Interviewer: A tryptophan on one of the target's helices stands out at this site. The target is pyridoxamine 5'-phosphate oxidase from Gammaproteobacteria, and the binder is a 94-residue minibinder.

Target sequence: MKVLRSSSWKEREIFSFLNSIEVPMRIAANADNCPLICSIWFKFDQGSQIIMGATQGSSRLSQILQKTSKCAFEISTNNTPYRGVRGQAQVTLGKDNAKETLQVLIDRYLGDTNNDLANWLMNRADKEVLIELRPDWISSWDYSSRM

Starting binder: GSEVPNYTEEELKEEEKERLEDLNKLGQKQLKKLEKAVEEGGDAEKLIKSVEGNIKLFFIAAEQFDNGEEFQELANEHMAKLEELKKKLEEKNS

Predicted starting complex, target first:
Amino acid sequence: MKVLRSSSWKEREIFSFLNSIEVPMRIAANADNCPLICSIWFKFDQGSQIIMGATQGSSRLSQILQKTSKCAFEISTNNTPYRGVRGQAQVTLGKDNAKETLQVLIDRYLGDTNNDLANWLMNRADKEVLIELRPDWISSWDYSSRM
Amino acid sequence: GSEVPNYTEEELKEEEKERLEDLNKLGQKQLKKLEKAVEEGGDAEKLIKSVEGNIKLFFIAAEQFDNGEEFQELANEHMAKLEELKKKLEEKNS
Repeated sequence: MKVLRSSSWKEREIFSFLNSIEVPMRIAANADNCPLICSIWFKFDQGSQIIMGATQGSSRLSQILQKTSKCAFEISTNNTPYRGVRGQAQVTLGKDNAKETLQVLIDRYLGDTNNDLANWLMNRADKEVLIELRPDWISSWDYSSRM
Repeated sequence: GSEVPNYTEEELKEEEKERLEDLNKLGQKQLKKLEKAVEEGGDAEKLIKSVEGNIKLFFIAAEQFDNGEEFQELANEHMAKLEELKKKLEEKNS
């Protein structure tokens, strides 16, 4: 993973942030006339350095990503201290392991707090597609020392 | 693995309608459970997190689907009710 020289964090700190943060990723994908920005749940696989998400195959994001292989992304805190990562990535869609990945995302973002929603999502898992981001570059900012 | 499917405009519209209806029913069910817990003195903490999870998903859906305005309206309605119930809970615990 290429970490920009301007990044506040080095690779190890970026990996720690990606593994621990539970705020959704914002993804920007080029539609025909204008980018779509939306949020998705994600997990980071440190071994492969892939950022993995899932969306329903019928979503606008899925339809756009079938036509384009590049995206931008941003993951940041919603409260102080303000810190985060941003980058650009190659993106691929697939069905292999989409159900397994969806279960991991449900556990990460819902935990055990909403079994009815978790069940509804898993009952529709055959409609999920896997989104795999392979960053071309990543950078970070961290305003903790100023806050 | 299999290819990612293509959807017709009619299939997308049907999926969006069904998704909206299902998620609204799920959210209303959880809000009713929370309201009962607040009124009867039950443990509301887990139910609050459950409703917050539904609302977060509604906002995500609003960004991703053609009927996103309807999801945002749903999120706002459920969020307003959640805040009402949280205030009632705080008043009972004071």

How does the binder meet that tryptophan?

Designer: Its first helix lies against the target's Trp120, while its second runs from the target's Asn114 to the strand around Ser39. Every structure and every effect on binding here is a computed prediction, with nothing measured.

Interviewer: What does L57F+I60M do?

Designer: It scores above the starting binder and becomes the parent sequence, the best so far, on which new substitutions are made. In the second helix, Leu57 touches only the target's Leu117, whereas Phe57 also reaches Trp41 and Leu121. Met60 extends its predecessor's contact with the target's Trp41 to Ser39 and Ile40. Both probably fill this largely hydrophobic surface better, though their contributions cannot be separated.

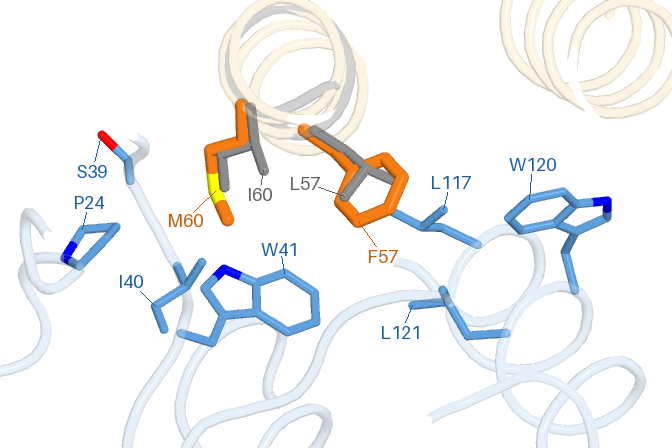
L57F+I60M near the target's Ser39, Ile40, Trp41, Leu117 and Leu121, with old side chains gray, new ones orange and target residues blue. In every panel, a dashed line is a polar contact in that particular model; a bond that most other predictions lack is treated as absent in the text.

Interviewer: And E15A+F57M?

Designer: That scores below the parent sequence, which stays. In the first helix, Ala15 gives up salt bridges to the target's Arg124 and Lys127. Met57 keeps the target's Trp41 but loses both leucines, suggesting that a broad ring spans this patch better. Either loss could matter.

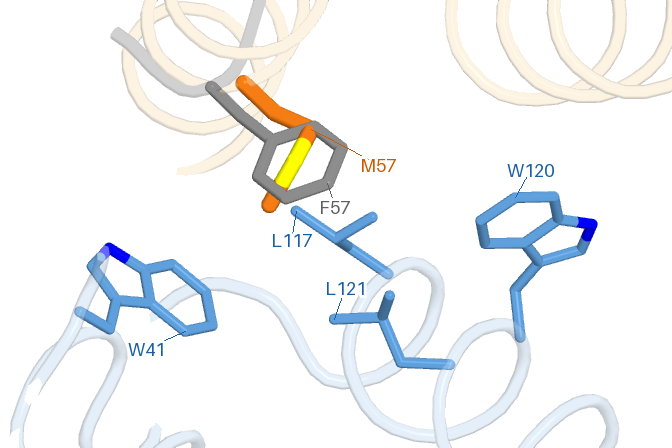
F57M with the target's Trp41, Leu117, Trp120 and Leu121.

Interviewer: How about E15K+E63L?

Designer: The design falls far below the parent sequence and is dropped. Lys15 loses the same salt bridges. Glu63, in the second helix, hydrogen-bonds to the target's Ser39, including its backbone; leucine cannot, and only grazes the strand. A polar strand edge probably needs a polar partner.

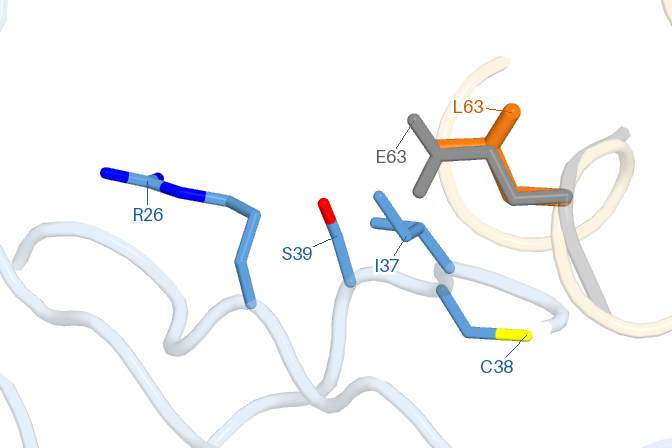
E63L beside the target's Ile37, Cys38 and Ser39.

Interviewer: Where does N54T+D66Y land?

Designer: Above the parent sequence, so both substitutions carry forward. Thr54 preserves the second helix's hydrogen bond to the target's Asn114. In the following loop, Asp66 lies against the target's Arg60, and Tyr66 covers Gln63 as well. The wider contact may help, but neither substitution is seen alone.

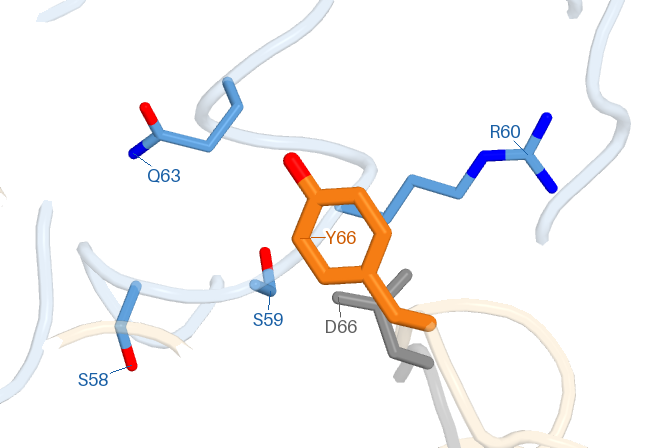
D66Y with the target's Arg60 and Gln63.

Interviewer: What happens with D22E+S50A?

Designer: It scores level with the parent sequence, which remains. In the first helix, Glu22 keeps aspartate's salt bridge to the target's Arg124 and adds a hydrogen bond to Trp120. In the second, Ala50 loses serine's bond to the target's Thr113 but still meets Asn114 through its backbone, so the hydroxyl looks dispensable.

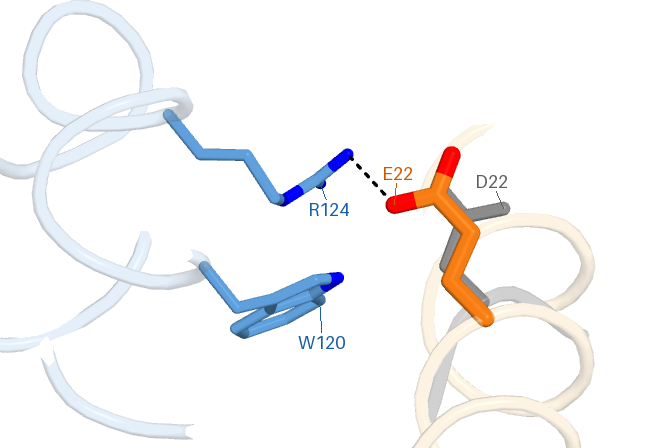
D22E next to the target's Trp120 and Arg124.

Interviewer: And L12T+F65S?

Designer: The score hardly moves, and neither is kept. Thr12, in the first helix, still touches the target's Ser58 and turns leucine's packing on Gln63 into a hydrogen bond. In the loop, Ser65 loses phenylalanine's contacts with the target's Gln56 and Ser59. Either the ring is dispensable or new polar contacts compensate.

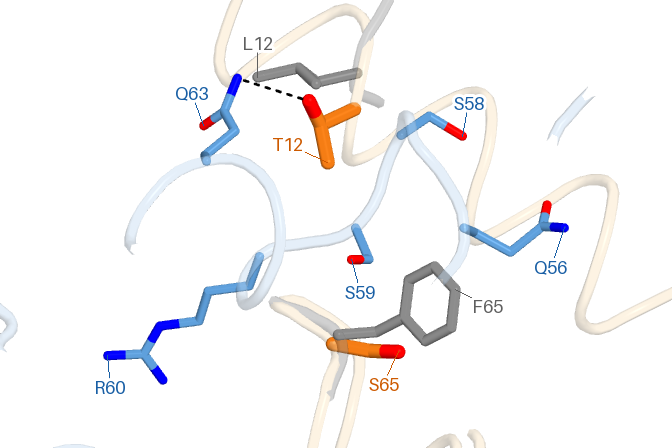
L12T+F65S among the target's Gln56, Ser58, Ser59, Arg60 and Gln63.

Interviewer: What about Q30A+F65K?

Designer: This one comes in below the parent sequence and is set aside. Gln30, in the first helix, hydrogen-bonds to the target's Asn114 and rests on Asp116; alanine makes no lasting contact. Lys65 loses the ring's packing and brings a positive charge near the target's Arg60. Since serine is tolerated there, I suspect that charge or the missing glutamine.

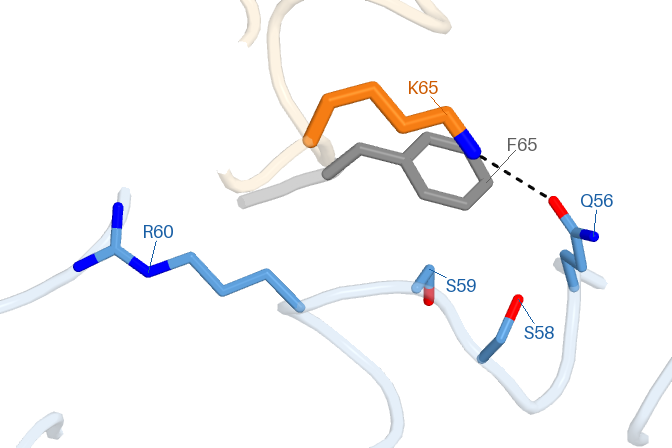
F65K near the target's Gln56, Ser59 and Arg60.

Interviewer: How does G53F+F65Y fare?

Designer: It scores below the parent sequence, which stands. Gly53, in the second helix, only brushes the target's Asn114 and Leu117, while Phe53 reaches Leu110 and Thr113. Tyr65 keeps phenylalanine's partners. The contacts don't explain the drop.

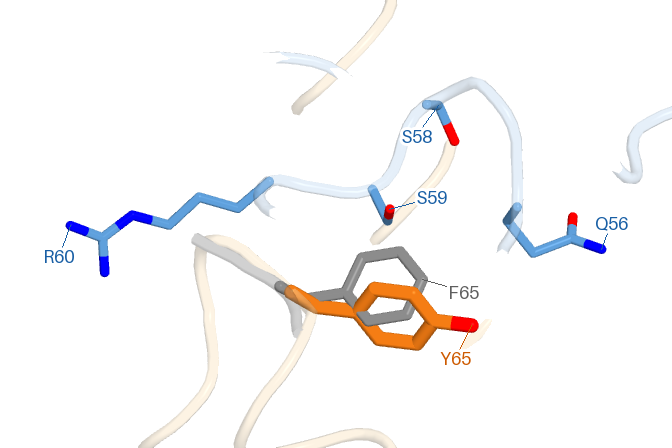
F65Y with the target's Gln56 and Ser59.

Interviewer: What comes of L23M+E63Q?

Designer: A score on a par with the parent sequence, so nothing changes. Met23, in the first helix, rests on the target's Trp120 as leucine does. The binder's Gln63 retains glutamate's bonds to the target's Ser39, which suggests that hydrogen bonding matters more here than charge.

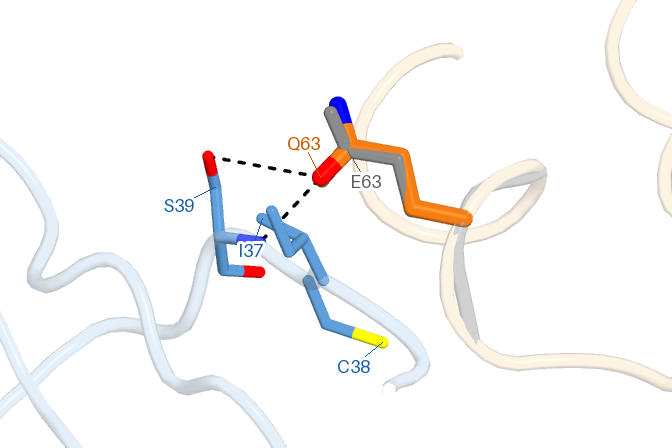
E63Q beside the target's Ile37, Cys38 and Ser39.

Interviewer: And D22E+L23S?

Designer: That lands below the parent sequence and is discarded. Ser23 still touches the target's Trp120 but offers the ring much less nonpolar surface. Glu22 hydrogen-bonds to that tryptophan, this time without the Arg124 salt bridge. D22E is tolerated alongside S50A, so serine is the likelier cause.

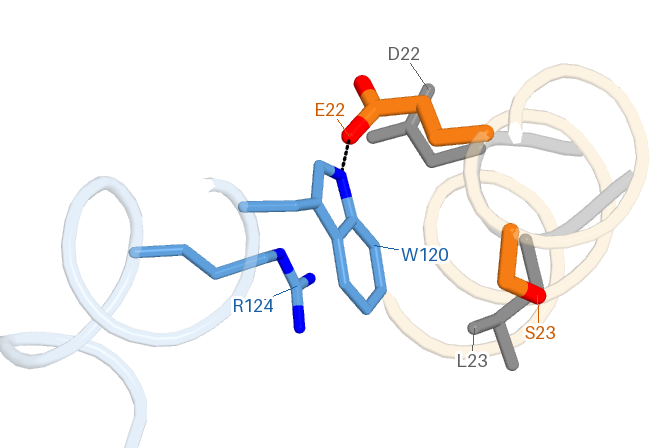
D22E+L23S against the target's Trp120 and Arg124.

Interviewer: What does E18W+Y66Q give?

Designer: Much the same score, and the parent sequence stays. Glu18, in the first helix, scarcely reaches the target's Lys127, and tryptophan finds no stable partner. The binder's Gln66 trades tyrosine's packing for a hydrogen bond to the target's Arg60, so a ring seems optional there.

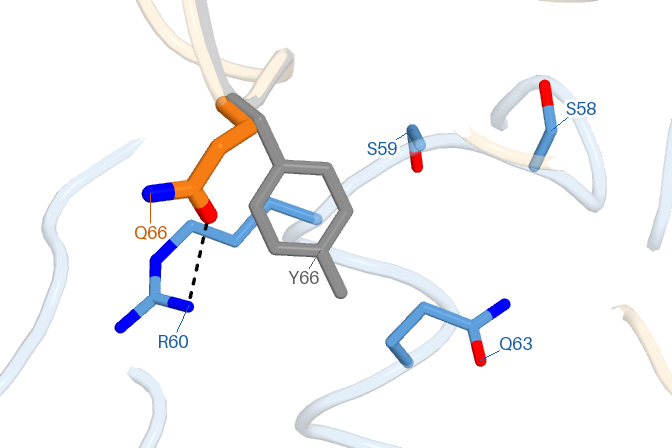
Y66Q with the target's Arg60 and Gln63.

Interviewer: How about E15K+K33N?

Designer: It scores even with the parent sequence and isn't adopted. Lys15 replaces a salt bridge to the target's Lys127 with like charges close together. Asn33, further along that helix, loses lysine's bridge to the target's Asp116. Both bridges appear expendable, which points to E63L in the earlier large drop, although that design has a different parent.

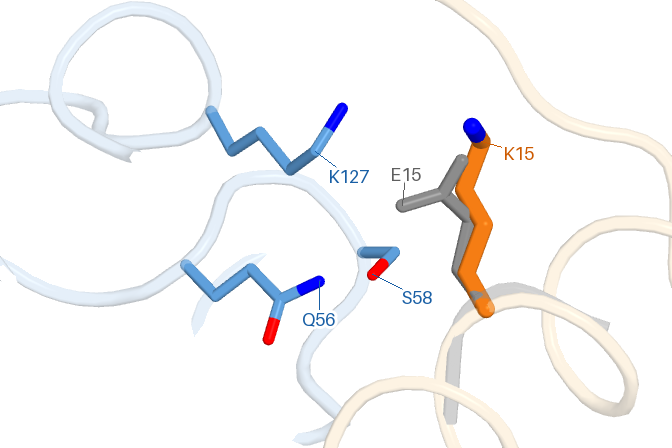
E15K near the target's Ser58 and Lys127.

Interviewer: And G53T+M60I?

Designer: Neither above nor below the parent sequence, which is retained. Unlike glycine, Thr53 packs against the target's Leu110 and hydrogen-bonds to Asn114. Ile60 retreats to the target's Trp41 alone. A gain may offset a loss, or methionine may contribute little.

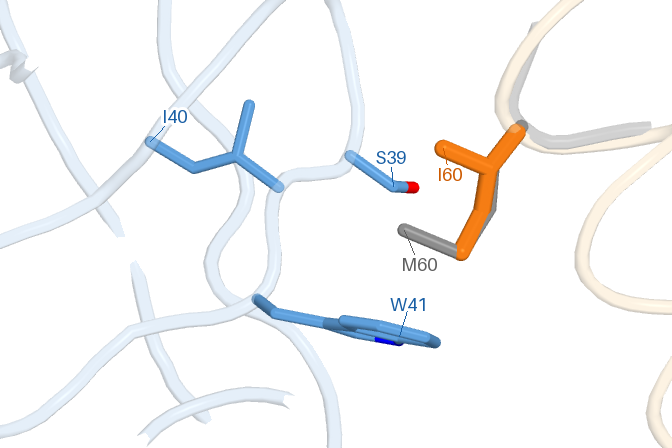
M60I with the target's Ser39, Ile40 and Trp41.

Interviewer: What happens with L12A+K33E?

Designer: The score holds steady, so the parent sequence does too. Ala12 keeps the target's Ser58 but loses Gln63. Glu33 puts a negative charge by the target's Asp116 in place of a salt bridge. Both positions seem permissive, perhaps because they lie toward the edges of the interface.

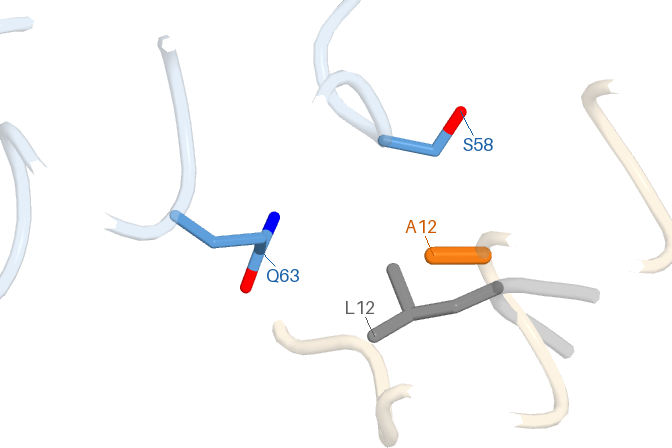
L12A near the target's Ser58 and Gln63.

Interviewer: Where does L26H+Y66E come out?

Designer: Far below the parent sequence, and it is dropped. In the first helix, His26 touches the same target residues as leucine: Asp116, Leu117 and Trp120. Glu66 exchanges tyrosine's packing for a salt bridge to the target's Arg60. The contacts alone don't account for so large a fall. A polar histidine may sit poorly between leucine and tryptophan, but Glu66 could share the blame.

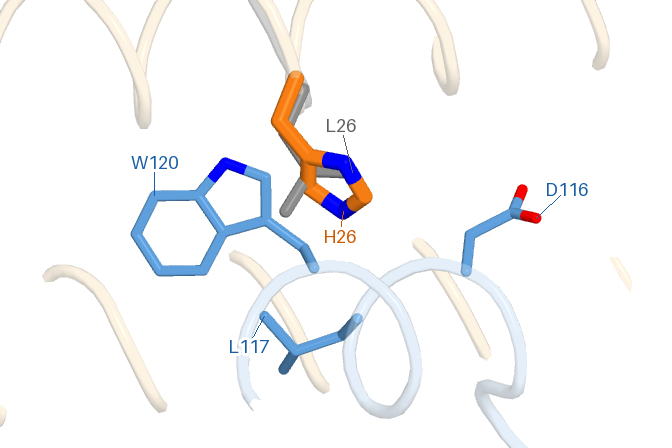
L26H against the target's Asp116, Leu117 and Trp120.

Interviewer: And R19I+D22E?

Designer: It roughly matches the parent sequence, which stays. In the first helix, Ile19 loses arginine's hydrogen bond to the target's Gln56 and salt bridge to Glu128, yet packs against Gln56, Trp120 and Arg124. Glu22 bonds to the target's Trp120 and Arg124. Packing can apparently stand in for arginine's polar contacts.

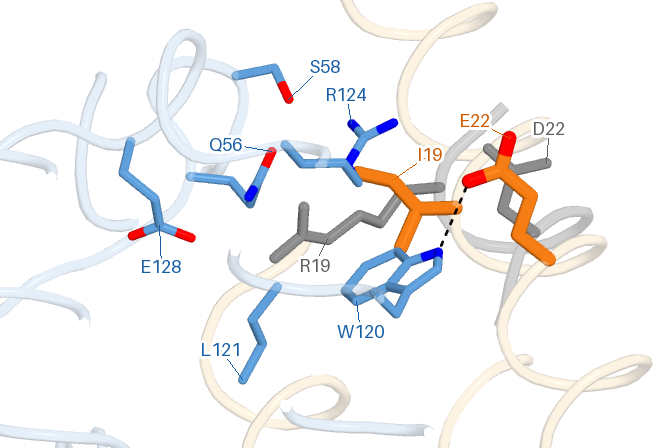
R19I+D22E among the target's Gln56, Trp120, Arg124 and Glu128.

Interviewer: Which design is best overall?

Designer: The one carrying L57F+I60M and N54T+D66Y. It scores far above the starting binder, and its interface is predicted with confidence.

Final sequence: GSEVPNYTEEELKEEEKERLEDLNKLGQKQLKKLEKAVEEGGDAEKLIKSVEGTIKFFFMAAEQFYNGEEFQELANEHMAKLEELKKKLEEKNS

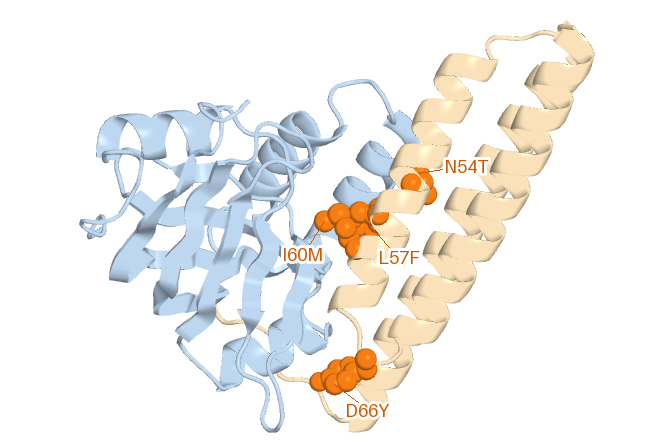
The final complex, with the target pale blue, the binder pale orange and side chains that differ from the start as orange spheres.

Interviewer: So what does this target want from a binder?

Designer: The predictions favor nonpolar cover for its hydrophobic patch: phenylalanine at binder position 57 across the target's Trp41, Leu117 and Leu121, methionine or perhaps isoleucine at 60, and leucine at 26 and leucine or methionine at 23 against the target's Trp120.

Around that, they favor hydrogen-bonding side chains: glutamate or glutamine at binder position 63 for the target's Ser39, and Gln30 and Thr54 for the target's Asn114. The binder's Gln64, never varied, also bonds to the target's Ser39 and Thr55. Tyrosine or glutamine at 66 suits the target's Arg60, while binder positions 12, 15, 18 and 33 look forgiving.

With the caution that every substitution comes paired, the predictions argue against polar residues at binder positions 23 and 26, a nonpolar one at 63, giving up the ring at 57, and possibly bulk at 53 or positive charge at 65.